# Substitutions in a minibinder against a bacterial VOC family protein

The starting design is a 75-residue minibinder that rests two helices against its target, a bacterial VOC family protein. Every structure and binding outcome described here is computed, and none is measured.

Target sequence: MHPSIDQQITFFYTQDGPKTWAFYEQVLELPLVLDQGGCRIYRVAGDAYVGFCERAGPRPTEGALFTIVTDEVDAWAENLKTLNVELTQQPQHNAEYKIYHFFAKDPNGYLIEFQKFDDPEWNRHT

Starting design: QELTAYQRRQLRRMVGVKEYYARLVAKLAADPGSKTLQKLVKFNKKRKKKVYAELIKEAEESGNPNFIAQAKALQ

The predicted pose of the binder on its target:
């Protein structure tokens, strides 16, 4: 047992705040819940948030995968394609992980995954 | 009879699909010449019908009157 946790936020850094913020606000249409000037925080689902903070200098985008869990994988893929977001992988099954998913990149090059679980173990608890 | 977590998730899915479709329709009404919105409305109208049909089939197969009633209320 651990002390309580109230929310979770993941922060990413960006060299272009305005472009990044526009993407998450206008293309993904995530609700903006707090604007701190140099950082903006969006609600993804329930008590899960993502934030993007402006920082100078180059930074790697590899090794992080921002995954959005949804039953609406095909609808999200169609939405993003219609808005001219390039998908780096089309919706497809991955039997090893028992998922149906696709990938896109945000303006910084961060990989965003949209994923449905096919695994009954996950679906039973969620 | 109480709903399982799975059944509650299926109801939430239907609510979400309906709400997204309603927002797309409203955006299209404000910008009726948008080919982007026309495509999204068309796609999501079919998606909404499919999700509802699947929900009703599952609800009726469950035999749970509470699930059936809540599913039908989302038509």
């Amino acid at each position: 047992m651990h002390p309580s946790i109230d929310q979770q936020i993941t922060f990413f850094y960006t060299q272009d705040g305005p472009k990044t913020w526009a993407f998450y606000e206008q293309v993904l249409e995530l609700p903006l819940v707090l604007d701190q000037g140099g950082c903006r925080i969006y609600r993804v689902a329930g008590d899960a948030y993502v934030g993007f903070c402006e920082r100078a200098g180059p930074r790697p985008t590899e090794g992080a995968l921002f995954t959005i869990v949804t039953d609406e994988v095909d609808a999200w893929a169609e939405n993003l394609k219609t808005l001219n977001v390039e998908l780096t992988q089309q919706p497809q099954h991955n039997a090893e992980y028992k998922i149906y998913h696709f990938f896109a990149k945000d303006p910084n090059g961060y990989l965003i995954e949209f994923q449905k679980f096919d695994d009954p173990e996950w679906n039973r608890h969620t | 009879q109480e709903l399982t977590a799975y059944q509650r998730r299926q109801l939430r899915r239907m609510v979400g699909v309906k709400e997204y479709y309603a927002r797309l329709v409203a955006k299209l009404a404000a910008d009726p010449g948008s080919k982007t919105l026309q495509k999204l409305v068309k796609f999501n109208k079919k998606r909404k019908k499919k999700v509802y049909a699947e929900l009703i089939k599952e609800a009726e197969e469950s035999g749970n009157p509470n699930f059936i009633a809540q599913a039908k209320a989302l038509q």

The site is acidic. On the binder's first helix, Arg9, Arg13 and Lys27 form salt bridges with the target's loop residues Asp71, Glu72 and Glu29, respectively. Val17 lies against target Glu72, and Tyr20 hydrogen-bonds to target Asn79.

The binder's second helix leans on a target helix. Thr36 meets target Thr82, Leu40 sits against target Glu78, Asn79 and Thr82, and Phe43 covers target Asp74, Ala75 and Glu78. Arg47 adds a salt bridge to target Glu72.

All substitutions are in the binder. Each design is made from, and compared with, the parent sequence, meaning the best one so far.

1. What happens with aspartate in place of Arg9, serine in place of Arg13 and phenylalanine in place of Leu40? The design ranks far lower, and no reliable complex is predicted. Both arginines pair with the target's acidic loop in the parent, so removing them and adding a negative charge probably hurts, though the bulkier residue at 40 may contribute.

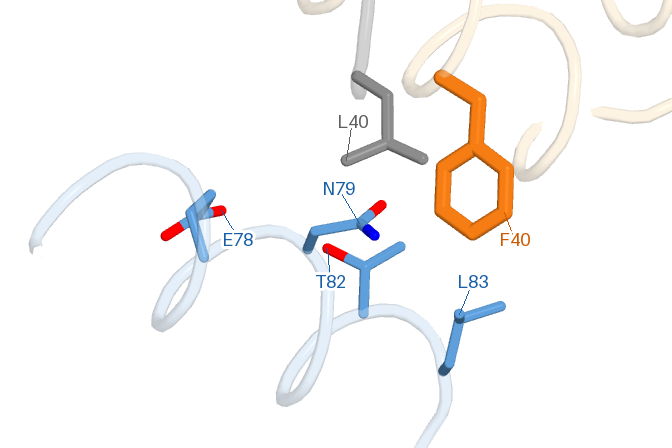
Phenylalanine (orange) in place of Leu40 (gray), with target Glu78, Asn79, Thr82 and Leu83 in blue. In every panel, a dashed line is a polar contact in that particular model; a bond that most other predictions lack is treated as absent in the text.

2. How does the binder fare with asparagine in place of Tyr20, valine in place of Thr36 and glutamine in place of Leu40? Predicted affinity is much lower, and the binder's placement is uncertain. The original residues meet target Asn79, Thr82 or both. Asparagine may be too short to reproduce the tyrosine's hydrogen bond, but the three effects cannot be separated.

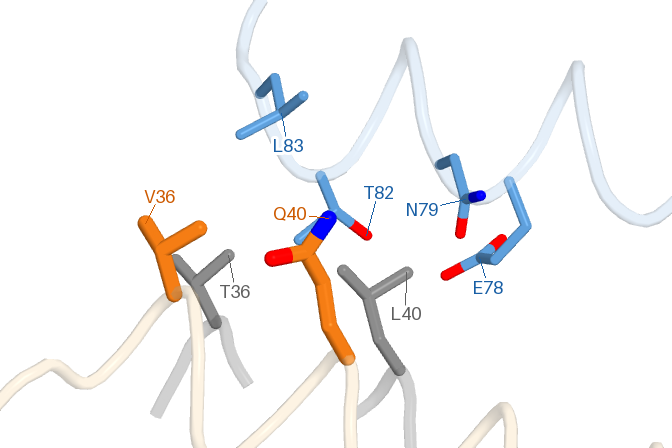
Glutamine in place of Leu40 and valine in place of Thr36, beside target Glu78, Asn79, Thr82 and Leu83.

3. What about asparagine in place of Val17, histidine in place of Leu40 and lysine in place of Phe43? This design is less likely to bind, by the model, and has no dependable pose. Three nonpolar side chains that lie against the target all become polar, which plausibly weakens the packing along target Glu72 and the helix beyond it.

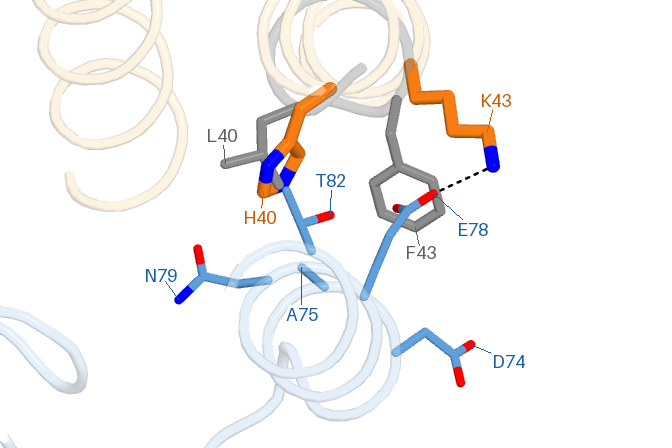
Histidine in place of Leu40 and lysine in place of Phe43, with target Asp74, Ala75, Glu78, Asn79 and Thr82.

4. Does serine in place of Ala5 make a difference? The design ranks higher and becomes the parent sequence. Alanine has no lasting contact, and serine only grazes target Thr126. Elsewhere, binder Gln10 and Asn44 gain hydrogen bonds to target Asp71 and Asn79, while Thr36 loses its packing on target Thr82 and Phe43 its packing on target Asp74. The benefit may come from a small shift in how the binder sits.

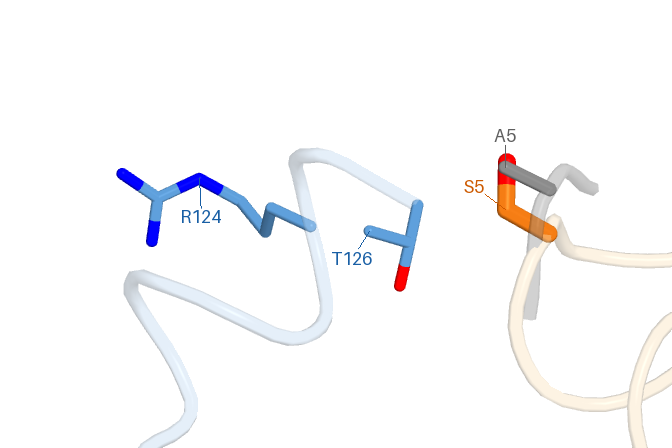
Serine in place of Ala5, near target Arg124 and Thr126.

5. With Ser5 carried forward, what follows from alanine in place of Val17, phenylalanine in place of Tyr20 and tyrosine in place of Leu40? Predicted affinity is far lower, with no trustworthy arrangement of the two chains. Alanine offers target Glu72 less surface, phenylalanine lacks the hydroxyl for bonding to target Asn79, and tyrosine may crowd the leucine's spot by target Thr82. Any of these could matter.

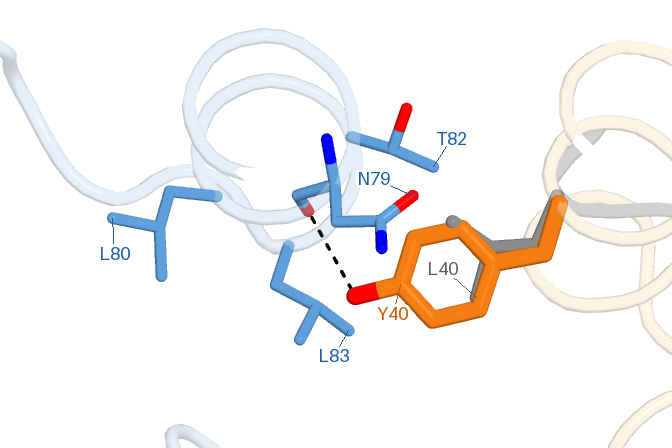
Tyrosine in place of Leu40, among target Asn79, Leu80, Thr82 and Leu83.

6. What does isoleucine in place of Lys49 do? It makes the design less likely to bind, by the model. Neither residue keeps contact with the target, yet the hydrogen bonds from binder Gln10 and Asn44 disappear and the earlier packing of Thr36 and Phe43 returns. Local contacts do not explain this, though losing a positive charge could matter against an acidic partner.

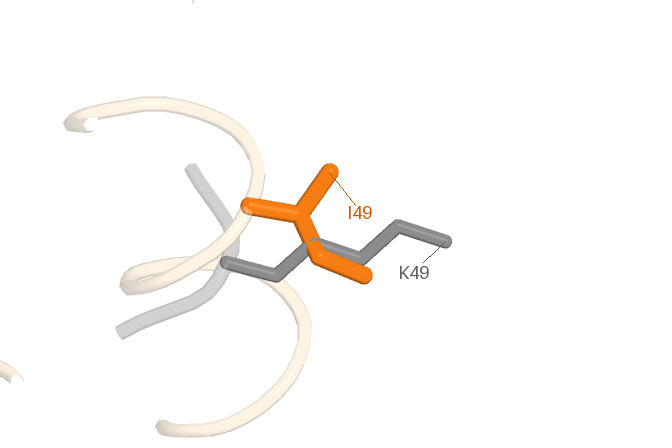
Isoleucine in place of Lys49, with no target residue close enough to show.

7. How do alanine in place of Ser5, arginine in place of Gln10 and leucine in place of Ile56 work together? The design ranks lower and cannot be placed with confidence. It undoes the favorable serine and replaces the glutamine that bonds to target Asp71, while Ile56 has no stable contact to lose. Adding a positive charge is not enough to carry this combination.

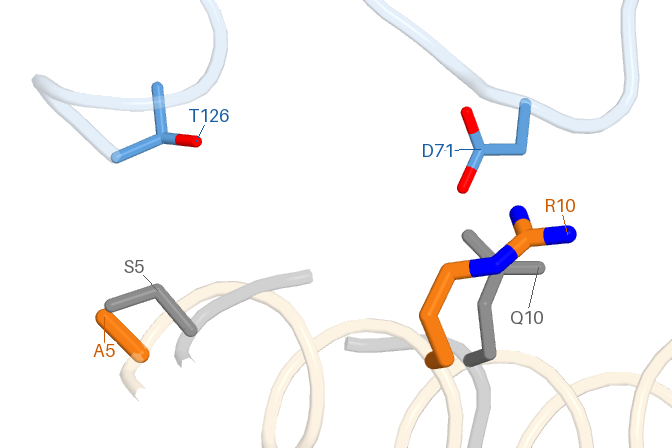
Alanine in place of Ser5 and arginine in place of Gln10, with target Asp71 and Thr126.

8. What comes of histidine in place of Arg9, asparagine in place of Arg13 and phenylalanine in place of Lys27? Binding is far less likely, by the model, and no clear pose emerges. The parent uses these residues for salt bridges to target Asp71, Glu72 and Glu29. Giving up all of them probably removes much of the first helix's attraction to the site.

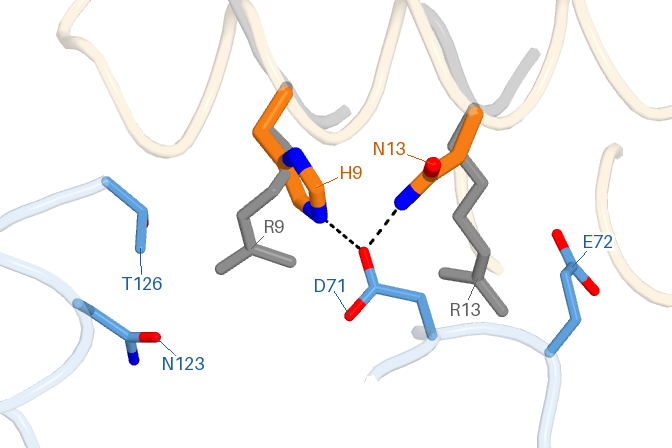
Histidine in place of Arg9 and asparagine in place of Arg13, with target Asp71, Glu72, Asn123 and Thr126.

9. And glutamate in place of Ser5, phenylalanine in place of Arg9 and serine in place of Val51? This design ranks much lower, with its position on the target unresolved. Ser5 and Val51 only brush the target in the parent, whereas Arg9 pairs with target Asp71 and hydrogen-bonds to target Asn123. A phenylalanine side chain can do neither, and the added acid may compound the loss.

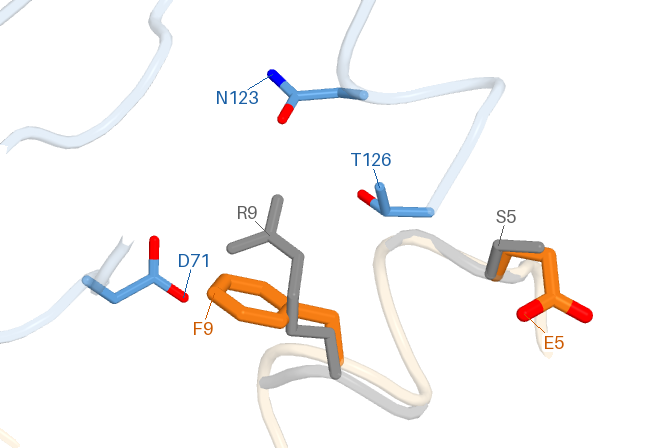
Phenylalanine in place of Arg9 and glutamate in place of Ser5, laid onto the parent's pose beside target Asp71, Asn123 and Thr126.

10. What is the effect of glutamate in place of Arg23? Predicted affinity is lower. In the parent, Arg23 forms a salt bridge with target Glu29, and the substitution sets two negative charges side by side, making repulsion a likely cause. Binder Gln10, Tyr20 and Asn44 also lose their hydrogen bonds, and extra packing by Thr36, Leu40 and Phe43 does not appear to compensate.

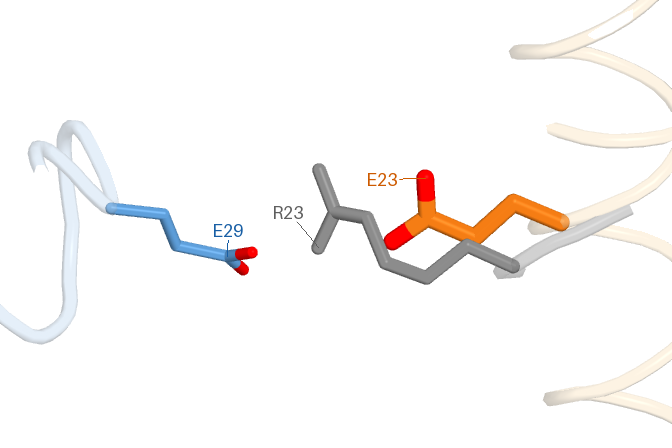
Glutamate in place of Arg23, next to target Glu29.

11. Where do glutamine in place of Arg13, arginine in place of Leu40 and glutamate in place of Asn44 leave the binder? It is much less likely to bind, by the model, which finds no convincing complex. The substitutions remove a charged partner for target Glu72 and put charges where neutral side chains meet target Asn79, so both regions of the interface may suffer.

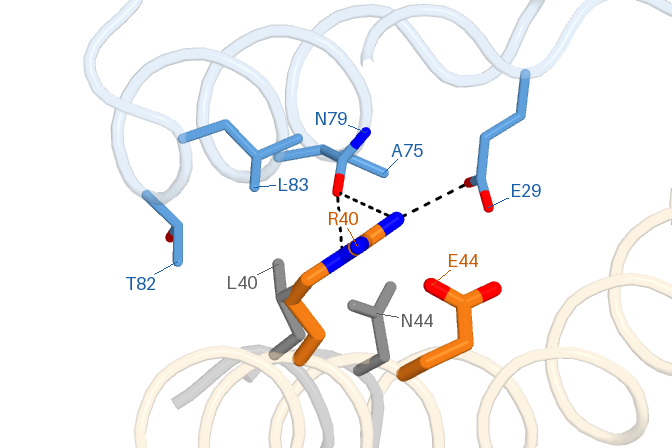
Arginine in place of Leu40 and glutamate in place of Asn44, with target Glu29, Ala75, Asn79, Thr82 and Leu83.

12. What does glutamine in place of Leu40 do alone? The design ranks lower. Glutamine still lies against target Thr82 and trades the leucine's packing on target Asn79 for a hydrogen bond. Meanwhile, binder Gln10 and Asn44 lose theirs, and Thr36 takes over from binder Lys39 against target Thr82. The new polar contact seems a poor exchange for the leucine's nonpolar fit.

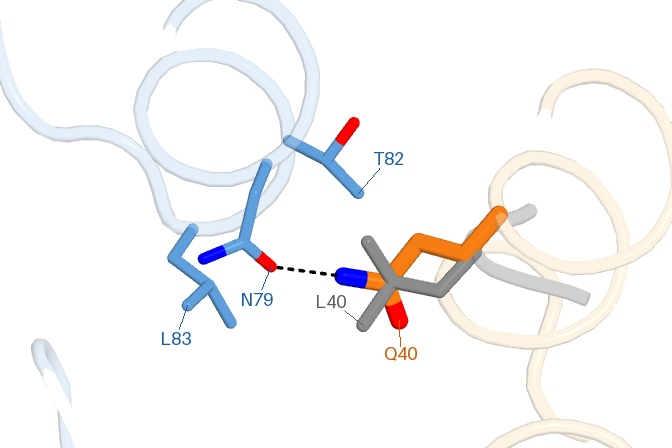
Glutamine in place of Leu40, beside target Asn79, Thr82 and Leu83.

13. How about histidine in place of Ser5, serine in place of Arg9 and tyrosine in place of Thr36? Predicted affinity is far lower, and the pose is too uncertain to read. Serine is uncharged and probably too short to take over the arginine's link to target Asp71. Tyrosine also adds a large ring where threonine just skims target Thr82 and Leu83.

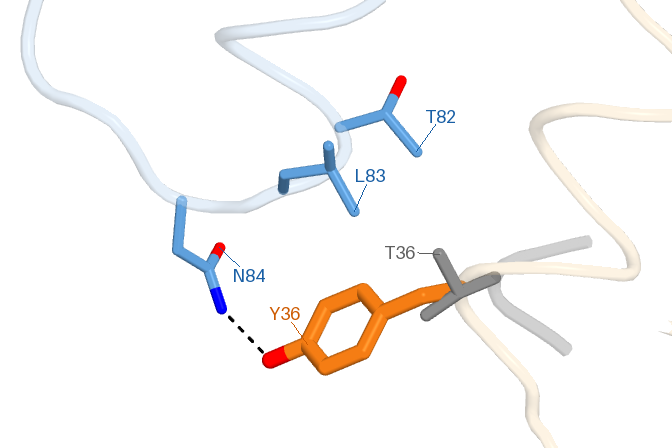
Tyrosine in place of Thr36, near target Thr82, Leu83 and Asn84.

14. What changes with threonine in place of Phe43? The design is less likely to bind, by the model. The parent's ring rests on target Ala75 and Glu78, while threonine makes no sustained contact, and binder Val17 also comes away from target Glu72. The short, branched side chain appears unable to reach the target helix.

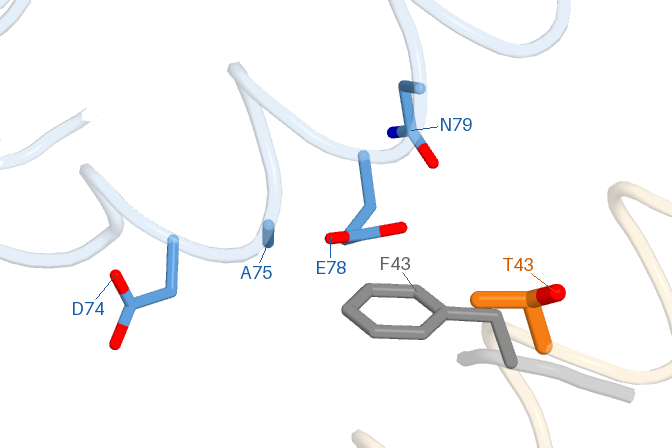
Threonine in place of Phe43, with target Asp74, Ala75, Glu78 and Asn79.

15. What results from histidine in place of Gln10, lysine in place of Val17 and lysine in place of Arg23? The design ranks far lower and lacks a well-defined pose. The old residues meet target Asp71, Glu72 and Glu29, respectively. Lysine at 17 might seem to suit an acid, but it may fit poorly where the compact valine sits. No single substitution can be blamed.

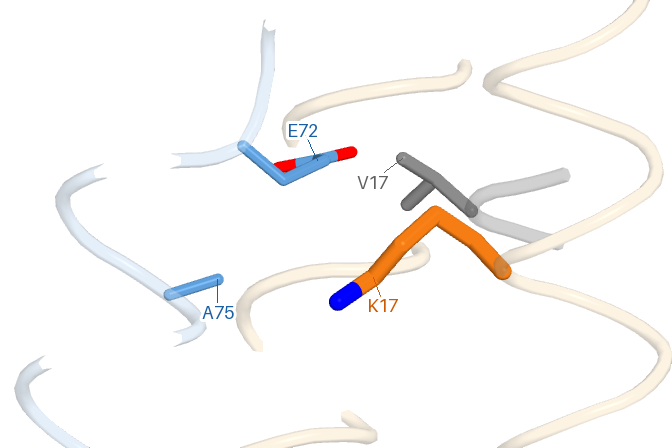
Lysine in place of Val17, near target Glu72 and Ala75.

16. How does the binder respond to tyrosine in place of Arg13? Predicted affinity is much lower, and this substitution alone leaves no reliable complex. Arginine lies along target Asp71 and Glu72 and forms a salt bridge with the latter. Tyrosine supplies bulk without charge, which suggests that this position needs a long, flexible, positive side chain.

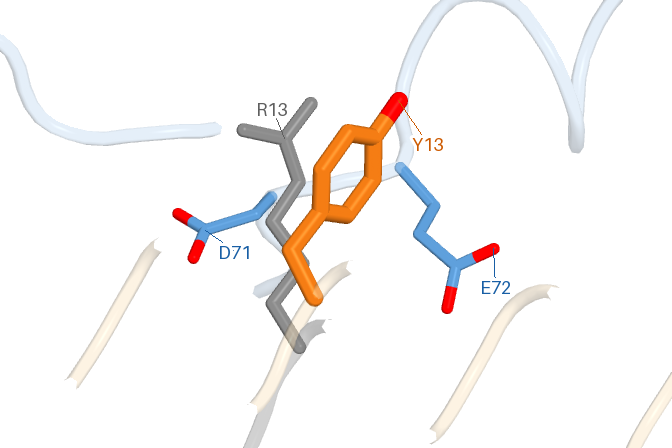
Tyrosine in place of Arg13, beside target Asp71 and Glu72.

17. What about threonine in place of Arg8, leucine in place of Gln10 and phenylalanine in place of Tyr52? The design ranks lower. Positions 8 and 52 have no persistent target contact before or after, and leucine gives up the glutamine's hydrogen bond to target Asp71. Binder Val17 also loses its packing on target Glu72, and Tyr20 its bond to target Asn79, so part of the cost may be indirect.

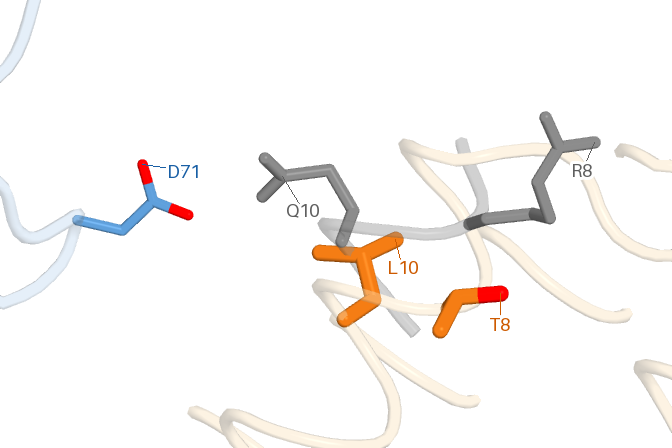
Leucine in place of Gln10 and threonine in place of Arg8, with target Asp71.

18. What happens with histidine in place of Arg9, asparagine in place of Phe43 and tyrosine in place of Arg47? The design ranks far higher, and all three substitutions are kept. His9 hydrogen-bonds to target Asp71, replacing the arginine's salt bridge there and its bond to target Asn123. Asn43 stays against target Glu78 but leaves target Ala75. Tyr47 exchanges a salt bridge with target Glu72 for a hydrogen bond, and rests on both that residue and Ala75. This blend of packing and polar bonding may explain the gain, which comes even as binder Gln10 loses its hydrogen bond and Arg23 its salt bridge. The credit cannot be assigned to any one substitution.

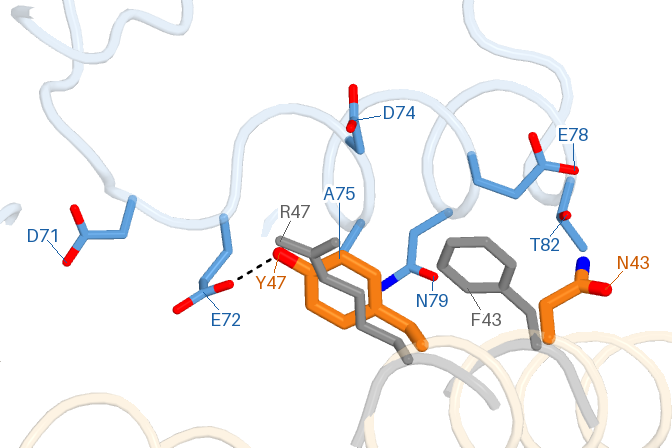
Tyrosine in place of Arg47 and asparagine in place of Phe43, with target residues including Glu72, Asp74, Ala75 and Glu78.

Design 18 is the best overall. It carries Ser5, His9, Asn43 and Tyr47, ranks far higher than the start and has a confidently predicted interface.

Final design: QELTSYQRHQLRRMVGVKEYYARLVAKLAADPGSKTLQKLVKNNKKYKKKVYAELIKEAEESGNPNFIAQAKALQ

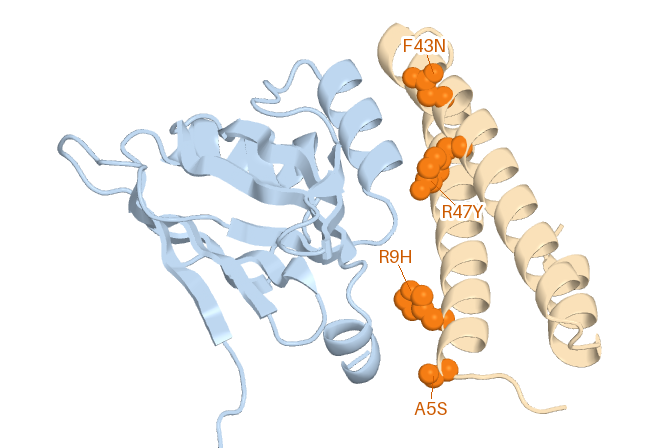
The whole final complex, with the target pale blue, the binder pale orange and the side chains that differ from the start as orange spheres.

The predictions favor a binder that meets this target's acids with well-placed positive charges and hydrogen bonds. The clearest case is binder Arg13 against target Asp71 and Glu72, even though it lies near target Lys116 in the final complex. There, binder Lys27 and Lys50 also pair with target Glu29 and Asp74. Not every salt bridge is needed: histidine at 9 and tyrosine at 47 are favored in combination with asparagine at 43. Serine is preferred to alanine at 5, on the edge of the interface.

Along the target helix, the predictions favor nonpolar Leu40 against target Asn79 and Thr82, with binder Lys39 alongside, hydrogen bonds from binder Tyr20 and Asn44 to target Asn79, and a side chain at 43 that reaches target Glu78, aromatic or not. They argue against an acid facing target Glu29, tyrosine at 13, glutamine at 40, threonine at 43 and isoleucine at 49, and against removing several charged contacts without supplying other bonds in their place.